# Side-chain swaps in an antibody Fv against a carrier domain-containing protein

The target was a carrier domain-containing protein from Actinomycetes.

Target sequence: MMSAQSPEAIIQAHWCDVLGVEEALPEDGFFELGGHSLLAIELLERIESELGIEIPADVLFVEGTLSAVLNAAGKAMAQ

Starting Fv, numbered sequentially along each chain: VH: EVQLVESGGGLVQPGKSLKLSCEASGFTFSSYGMHWVRQAPGRGLESVAYISGSGSNIKYADAVKGRFTVSRDNAKNLLFLQMNILKSEDTAMYYCARFRIDNNYWGQGTMVTVSS VL: DIQMTQSPSSLPASLGDRVTINCQASQDIGNAVNWYQQKPGKAPKLLIYYANFLQDGVPSRFSGSGSGRDSSFTISSLESEDIGSYYCQQSKSSLFTFGPGTKLEIK

The two are predicted to dock like this:
Amino acid sequence: MMSAQSPEAIIQAHWCDVLGVEEALPEDGFFELGGHSLLAIELLERIESELGIEIPADVLFVEGTLSAVLNAAGKAMAQ
Amino acid sequence: EVQLVESGGGLVQPGKSLKLSCEASGFTFSSYGMHWVRQAPGRGLESVAYISGSGSNIKYADAVKGRFTVSRDNAKNLLFLQMNILKSEDTAMYYCARFRIDNNYWGQGTMVTVSS
Amino acid sequence: DIQMTQSPSSLPASLGDRVTINCQASQDIGNAVNWYQQKPGKAPKLLIYYANFLQDGVPSRFSGSGSGRDSSFTISSLESEDIGSYYCQQSKSSLFTFGPGTKLEIK
């Protein structure tokens, strides 16, 4: 049985793992929490491989928040 | 409905080249990463190559690096696999596939036989 | 490439048995493991994703678990339609790799 929240939970788990943090809040900034470009690429790769969606790099490098990533993922999953 | 149709397989001699195609329909092709997966007769599944929807992220299995090239034409909904310097161990059914976390679609496969 | 190993390679079992297949990755893949069933002449069918989520329409007798490098797949009570080959697959990298497969046979 698939939860309607599986994609968000998986993204949050990868966010936390890549950054080495224990929780993910919507307003959190990837780079403010210690992210850098190599970790950003790793996060986008994990999301792409696990969910089968491609998040535009600008979502992370320009907007940079977890909520921006989750919103972009929701749009991609709806396609 | 999602459909994936591979073509271009056949019998080739070792050291020769072959180009496979996969025609996609029923979905927005450019939004999806695509995979080539092969299965030798009586053997297990082996990923060959991956290409992202935009074409910006490309990965190859170690066994085919330097010999195979994956590409796509998003305007024509086509996925390609250029196979150079073919070896007998490349003999397999080749599938194109589209994977999402809770669903995937596979083509029917096209058979490649590399033999003297 | 992330290597996946799988045991056993062949698994004879009786109807009603509890069946477990194990998979190990060459590096930590967290929960990024999927499980497939393949019938002869057919494309693989996804059963379990992200270690323990069931694909829609998959019977509840199927389950998965795992973290880190080790994962397992279980059929709680084997039924005749479960005959086929089973593969684990890592999804940590967009170049997926599969385990070598387990052939499940009734006997």

All structures and changes in binding were predicted by computation, and none was checked by measurement.

## CDR-H2, CDR-H3 and the light-chain contacts

Heavy-chain S52T and K59S, both in CDR-H2, sent computed binding far below that of the starting design, which remained the incumbent. S52 had only grazed target E48 and E54, whereas K59 had formed a salt bridge with target E45. Serine cannot supply that charge, but the mutant could not be placed reliably, and the pair did not isolate either swap.

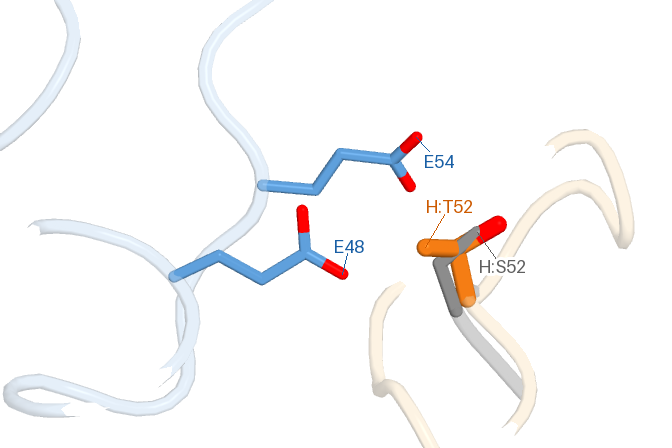
Heavy-chain S52T is overlaid on the incumbent's pose near target E48 and E54, with the old side chain gray, the new orange and target residues blue. Throughout, dashed lines are the polar contacts of just the one model drawn; the text counts only contacts that most of the models share.

With heavy-chain I101K (CDR-H3) and light-chain S91K (CDR-L3), computed binding went down sharply. I101 had rested against target L51, their backbones hydrogen-bonded, and S91 had bonded to target S49 and E50. No dependable pose emerged; long, charged lysines may fit poorly at one or both sites.

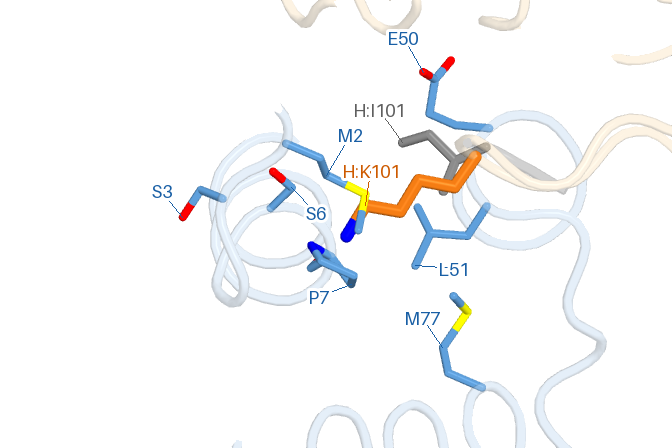
Heavy-chain I101K is overlaid on the incumbent's pose near target E50, L51 and M77.

Heavy-chain R100A, in CDR-H3, was expected to reduce affinity greatly. The arginine had lain against target G52, I53 and M77 and hydrogen-bonded to the backbone of target A76. Alanine has neither that reach nor a side-chain donor, which probably explains why no convincing complex was found.

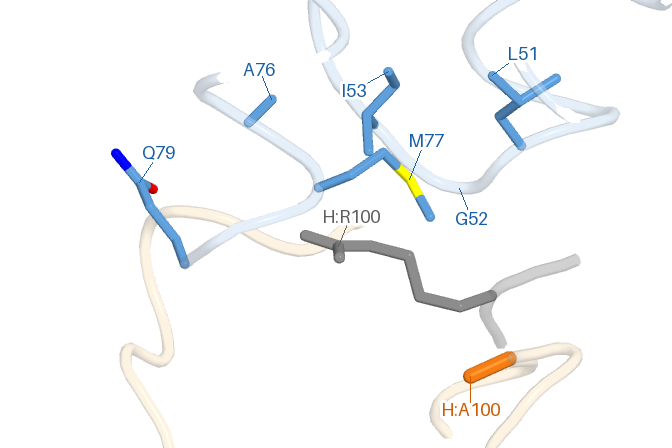
Heavy-chain R100A is overlaid on the incumbent's pose near target G52, I53, A76 and M77.

Pairing heavy-chain G53K (CDR-H2) with light-chain F53Q (CDR-L2) drove computed binding far down. The glycine backbone had bonded to target E54, while the phenylalanine had only brushed target M1. The mutant's placement was uncertain. A side chain in place of glycine may distort the loop, though neither swap was tested alone.

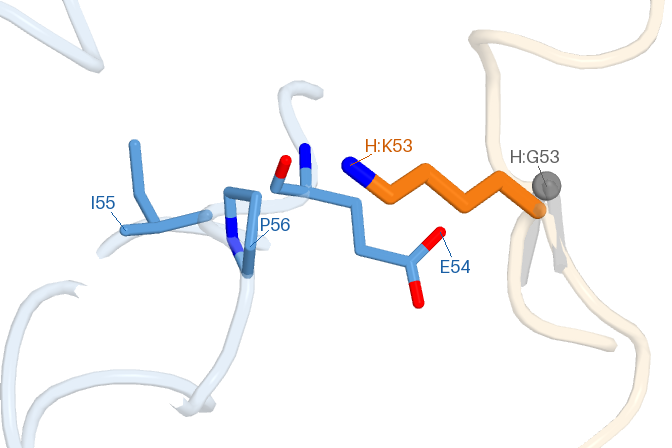
Heavy-chain G53K is overlaid on the incumbent's pose near target E54, I55 and P56.

## Nonpolar contacts and the CDR-H1 edge

Computed binding went down with light-chain Y50W in CDR-L2. The tyrosine had sat against target I10 and E50. Tryptophan's contacts could not be established, but its larger ring may not reproduce tyrosine's particular shape and polarity.

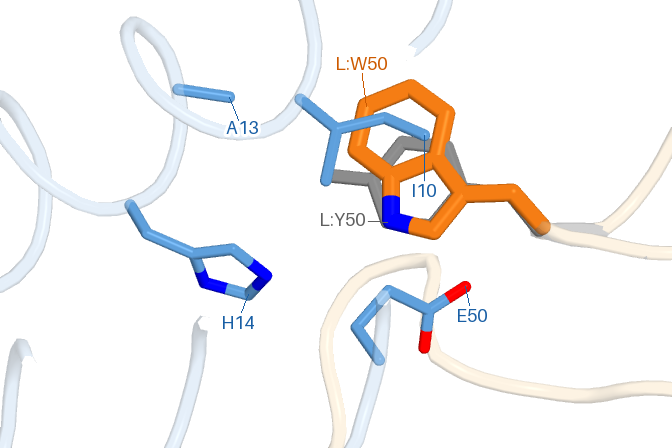
Light-chain Y50W is overlaid on the incumbent's pose near target I10 and E50.

Heavy-chain S31N (CDR-H1) with light-chain S93N (CDR-L3) was expected to reduce affinity markedly. S31 had hydrogen-bonded to target Q79, and S93 had made only glancing contact with target E45 and S49. Without a trustworthy pose, the contacts did not explain so large a loss.

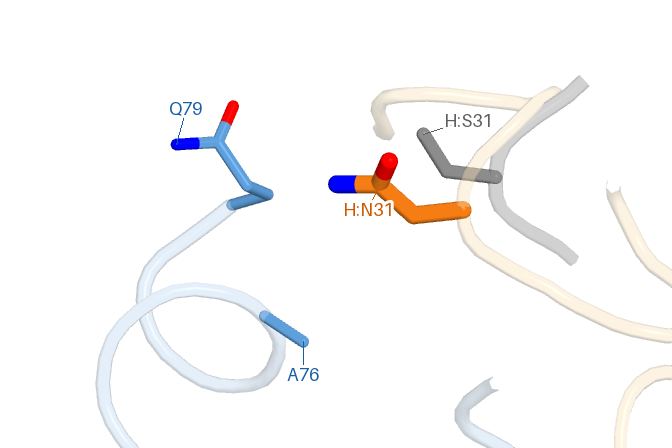
Heavy-chain S31N is shown with target A76 and Q79.

The conservative swap heavy-chain I101V took computed binding steeply down and left the pose unresolved. Valine keeps the branching of isoleucine but is a carbon shorter, suggesting that the contact with target L51 depends on a close fit as well as nonpolar character.

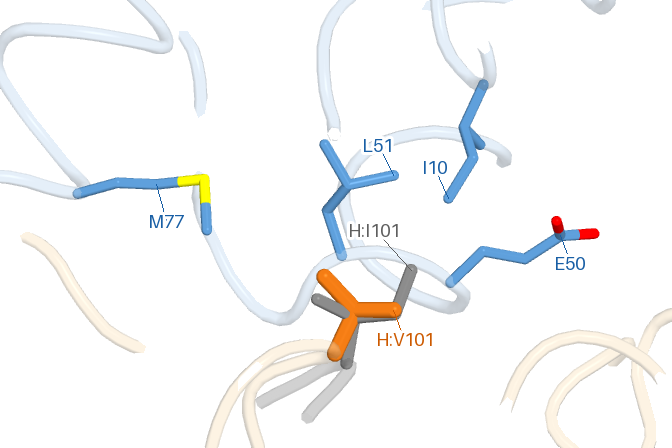
Heavy-chain I101V is shown with target I10, E50, L51 and M77.

For heavy-chain I101T with light-chain F53R, computed binding went far down. No reliable complex was obtained. Threonine is shorter and more polar than isoleucine and plausibly suited target L51 poorly, although the light-chain arginine, replacing a faint contact with target M1, may have contributed.

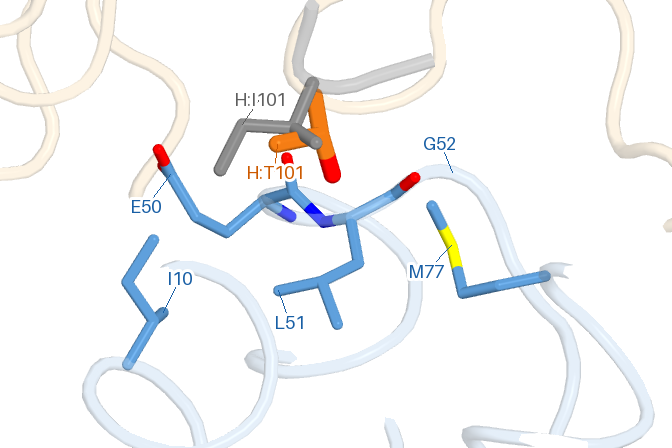
Heavy-chain I101T is overlaid on the incumbent's pose near target L51 and M77.

## CDR-H2 and the target's glutamates

Heavy-chain S54E (CDR-H2) and light-chain S93R together were expected to reduce affinity severely. S54 had bonded to target E54 through both backbone and side chain, whereas S93 had been marginal. Repulsion between glutamates is a reasonable inference, but the pose was uncertain and the arginine's share unknown.

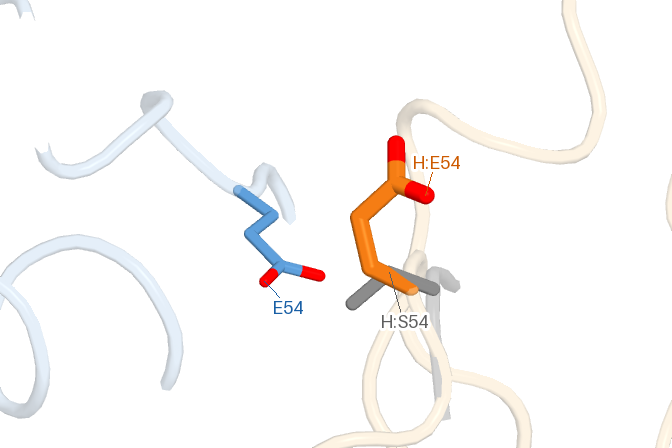
Heavy-chain S54E is shown with target E54.

On its own, heavy-chain S52T brought computed binding far down, so the first mutant had not needed K59S to fare badly. The serine's slight contacts with target E48 and E54 did not account for this, and no firm pose was found. The site may lack room for even an extra methyl group.

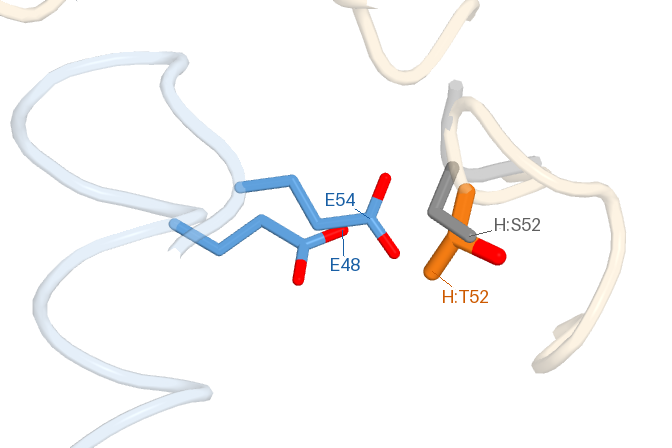
Heavy-chain S52T is overlaid on the incumbent's pose beside target E48 and E54.

Computed binding went down heavily with heavy-chain S52Y and D102K, the latter in CDR-H3. D102 had leaned against target M2; the new contacts could not be assigned. Crowding by tyrosine would agree with the threonine result, but the charge reversal could also have mattered.

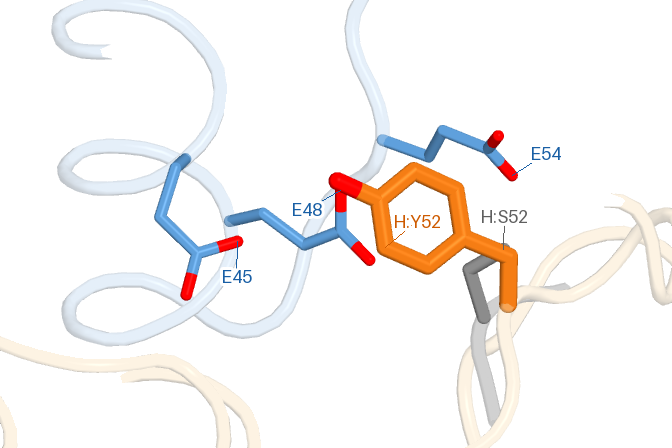
Heavy-chain S52Y is overlaid on the incumbent's pose near target E45, E48 and E54.

## Light-chain loops and the heavy-chain rim

Light-chain Y50F was expected to reduce affinity greatly. It removed only the hydroxyl from the ring that had met target I10 and E50, yet gave no credible pose. Together with Y50W, this suggested that both ring size and hydroxyl matter, although no hydrogen bond to the target explained the hydroxyl's role.

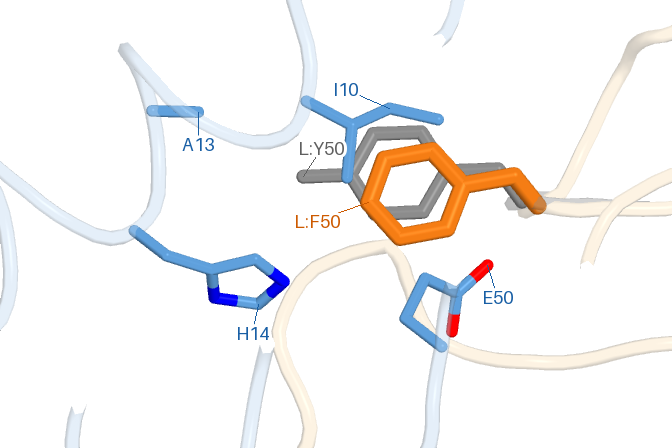
Light-chain Y50F is overlaid on the incumbent's pose near target I10, A13, H14 and E50.

With heavy-chain S56H (CDR-H2) and F99L (CDR-H3), computed binding went sharply down, and the starting design stayed the incumbent. S56 had hydrogen-bonded to target E54, while F99 had scarcely reached target G52. The mutant's position was unclear; a lost bond or an altered loop shape could have been responsible.

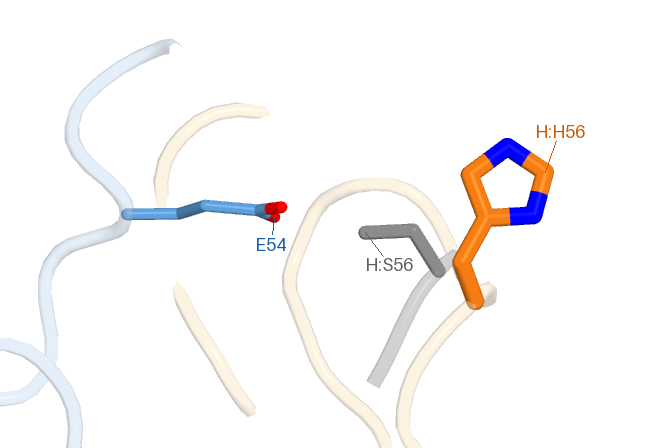
Heavy-chain S56H is shown with target E54.

With light-chain K92F and S94T, both in CDR-L3, computed binding went up, and this mutant became the incumbent. F92 kept the backbone bond to target S49 and added contact with target R46. T94 retained a hydrogen bond to target E45 and extended the packing from target S49 to E45 and E48. Target E45 lost its bonds to heavy-chain N57 and to the backbone of light-chain residue 94. Broader packing, or removing a positive charge near target R46, may have outweighed those losses, but neither swap could be credited alone.

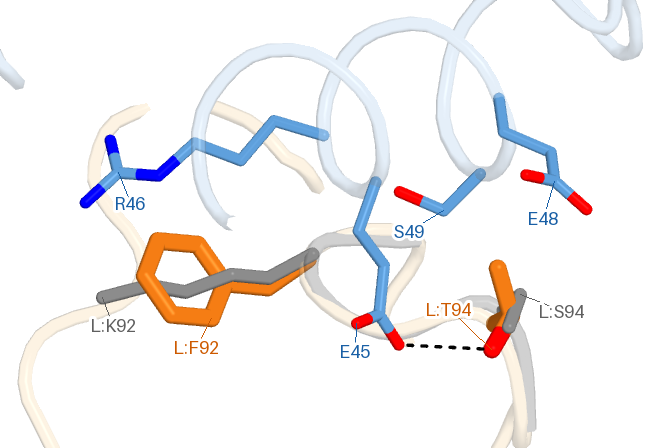
Light-chain S94T and K92F are shown with target E45, R46, E48 and S49.

Heavy-chain S31N and Y32F, in CDR-H1, were expected to enhance affinity and were both carried forward. In the incumbent, S31 no longer had a steady contact, while Y32 bonded to the backbone of target Q79. In the mutant, N31 hydrogen-bonded to Q79 and F32 only skimmed it. Asparagine's longer reach may have helped, but S31N had also appeared in a poor mutant with a different partner and background, so its own effect remained unknown.

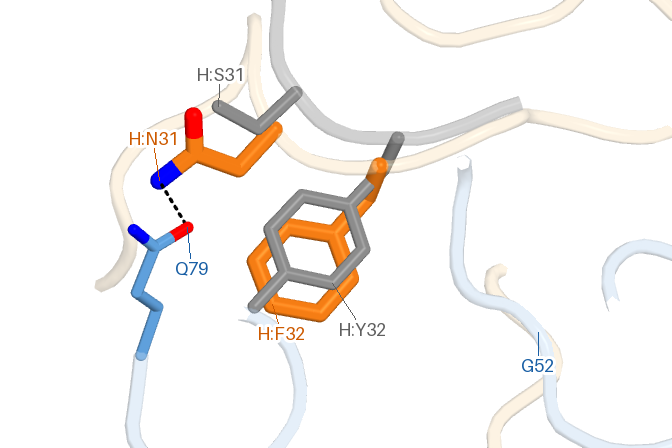
Heavy-chain Y32F and S31N are shown with target G52 and Q79.

Light-chain A32S, in CDR-L1, moved computed binding up and joined the incumbent. Alanine had hardly met target E50, whereas serine hydrogen-bonded to it, although light-chain S91 lost its packing against that glutamate. A small hydroxyl donor probably suited the carboxylate while adding little bulk.

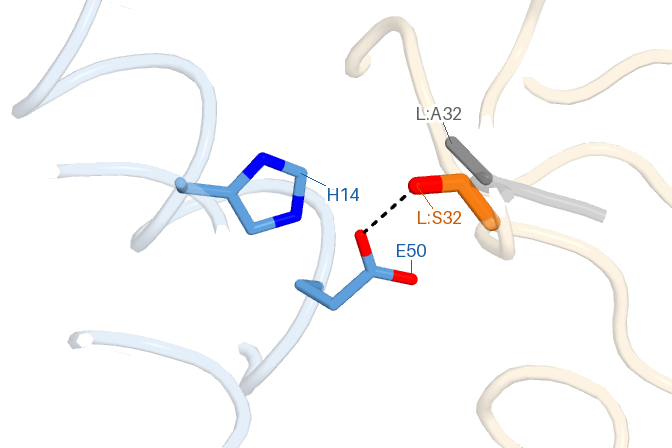
Light-chain A32S is shown with target H14 and E50.

## CDR-H3 and the target's methionines

Heavy-chain D102S was expected to reduce affinity and was not kept. Aspartate had pressed against target M2 and M77, but serine held no stable contact. Heavy-chain I101 also lost contact with target M77, and heavy-chain R100 traded a bond to the backbone of target M77 for one to that of G52. The aspartate may therefore help position the surrounding loop.

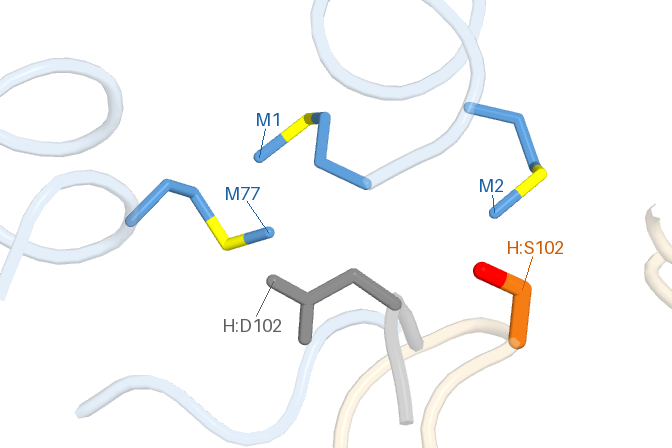
Heavy-chain D102S is shown with target M1, M2 and M77.

Computed binding went far down with heavy-chain S56R and D102R, leaving the incumbent unchanged. R56, like the incumbent's serine, only brushed target E54, while R102 gave up target M2 and M77 for a faint contact with Q5. Heavy-chain N57, R100 and I101 lost hydrogen bonds to target E45, M77 and L51, respectively. New contacts from heavy-chain N31 to target Q79 and from R100 to target G52 evidently did not compensate. A disturbed CDR-H3 would fit the D102S result, though S56R may have contributed.

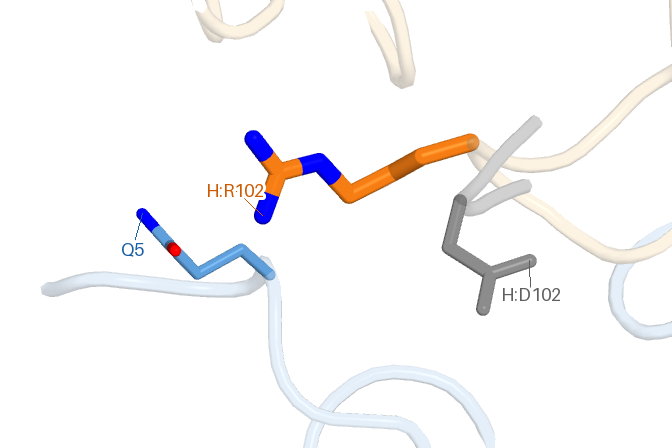
Heavy-chain D102R is shown near target Q5, with the old binder laid onto the new pose.

## The interface as a whole

The best design carried heavy-chain S31N and Y32F with light-chain A32S, K92F and S94T. Its computed binding was far above that of the start, and its interface was modelled with confidence.

Final sequence: VH: EVQLVESGGGLVQPGKSLKLSCEASGFTFSNFGMHWVRQAPGRGLESVAYISGSGSNIKYADAVKGRFTVSRDNAKNLLFLQMNILKSEDTAMYYCARFRIDNNYWGQGTMVTVSS VL: DIQMTQSPSSLPASLGDRVTINCQASQDIGNSVNWYQQKPGKAPKLLIYYANFLQDGVPSRFSGSGSGRDSSFTISSLESEDIGSYYCQQSFSTLFTFGPGTKLEIK

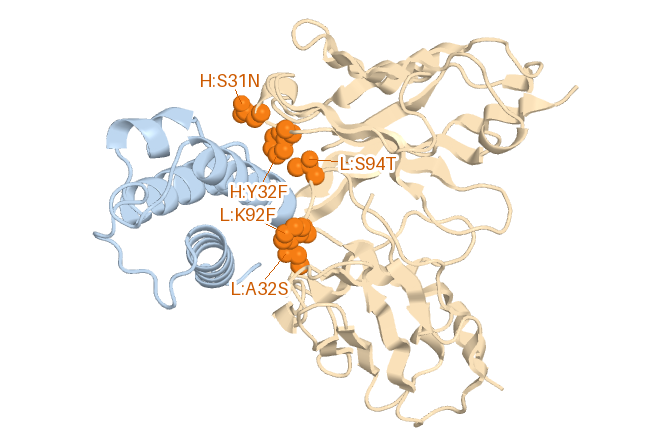
The final complex is shown with the target pale blue, the binder pale orange and side chains that differ from the start as orange spheres.

The predictions favor preserving CDR-H3: a long, hydrogen-bonding heavy-chain R100 against target G52, A76 and M77, a closely fitting nonpolar I101 against target L51, and D102 beside target M2 and M77. They also favor tyrosine over phenylalanine or tryptophan at light-chain position 50, facing target I10 and E50.

Target E45, E48 and E54 were met by the polar groups of CDR-H2, including heavy-chain Y50, S54, N57 and the positive K59. The predictions favor keeping heavy-chain S52 small and, on the weaker evidence of paired swaps, G53 and S54 as well.

Predicted gains lay around these contacts. A small donor at light-chain position 32, facing target E50, was the only gain isolated to a single swap. Light-chain F92 with T94, along target E45 to S49, and heavy-chain N31 with F32, near target Q79, were favored as pairs. The predictions argue against trimming heavy-chain residues 100 to 102, adding bulk in CDR-H2, or adding positive charge simply because the target surface is acidic: every mutant that introduced lysine or arginine, always alongside another swap, had much lower computed binding.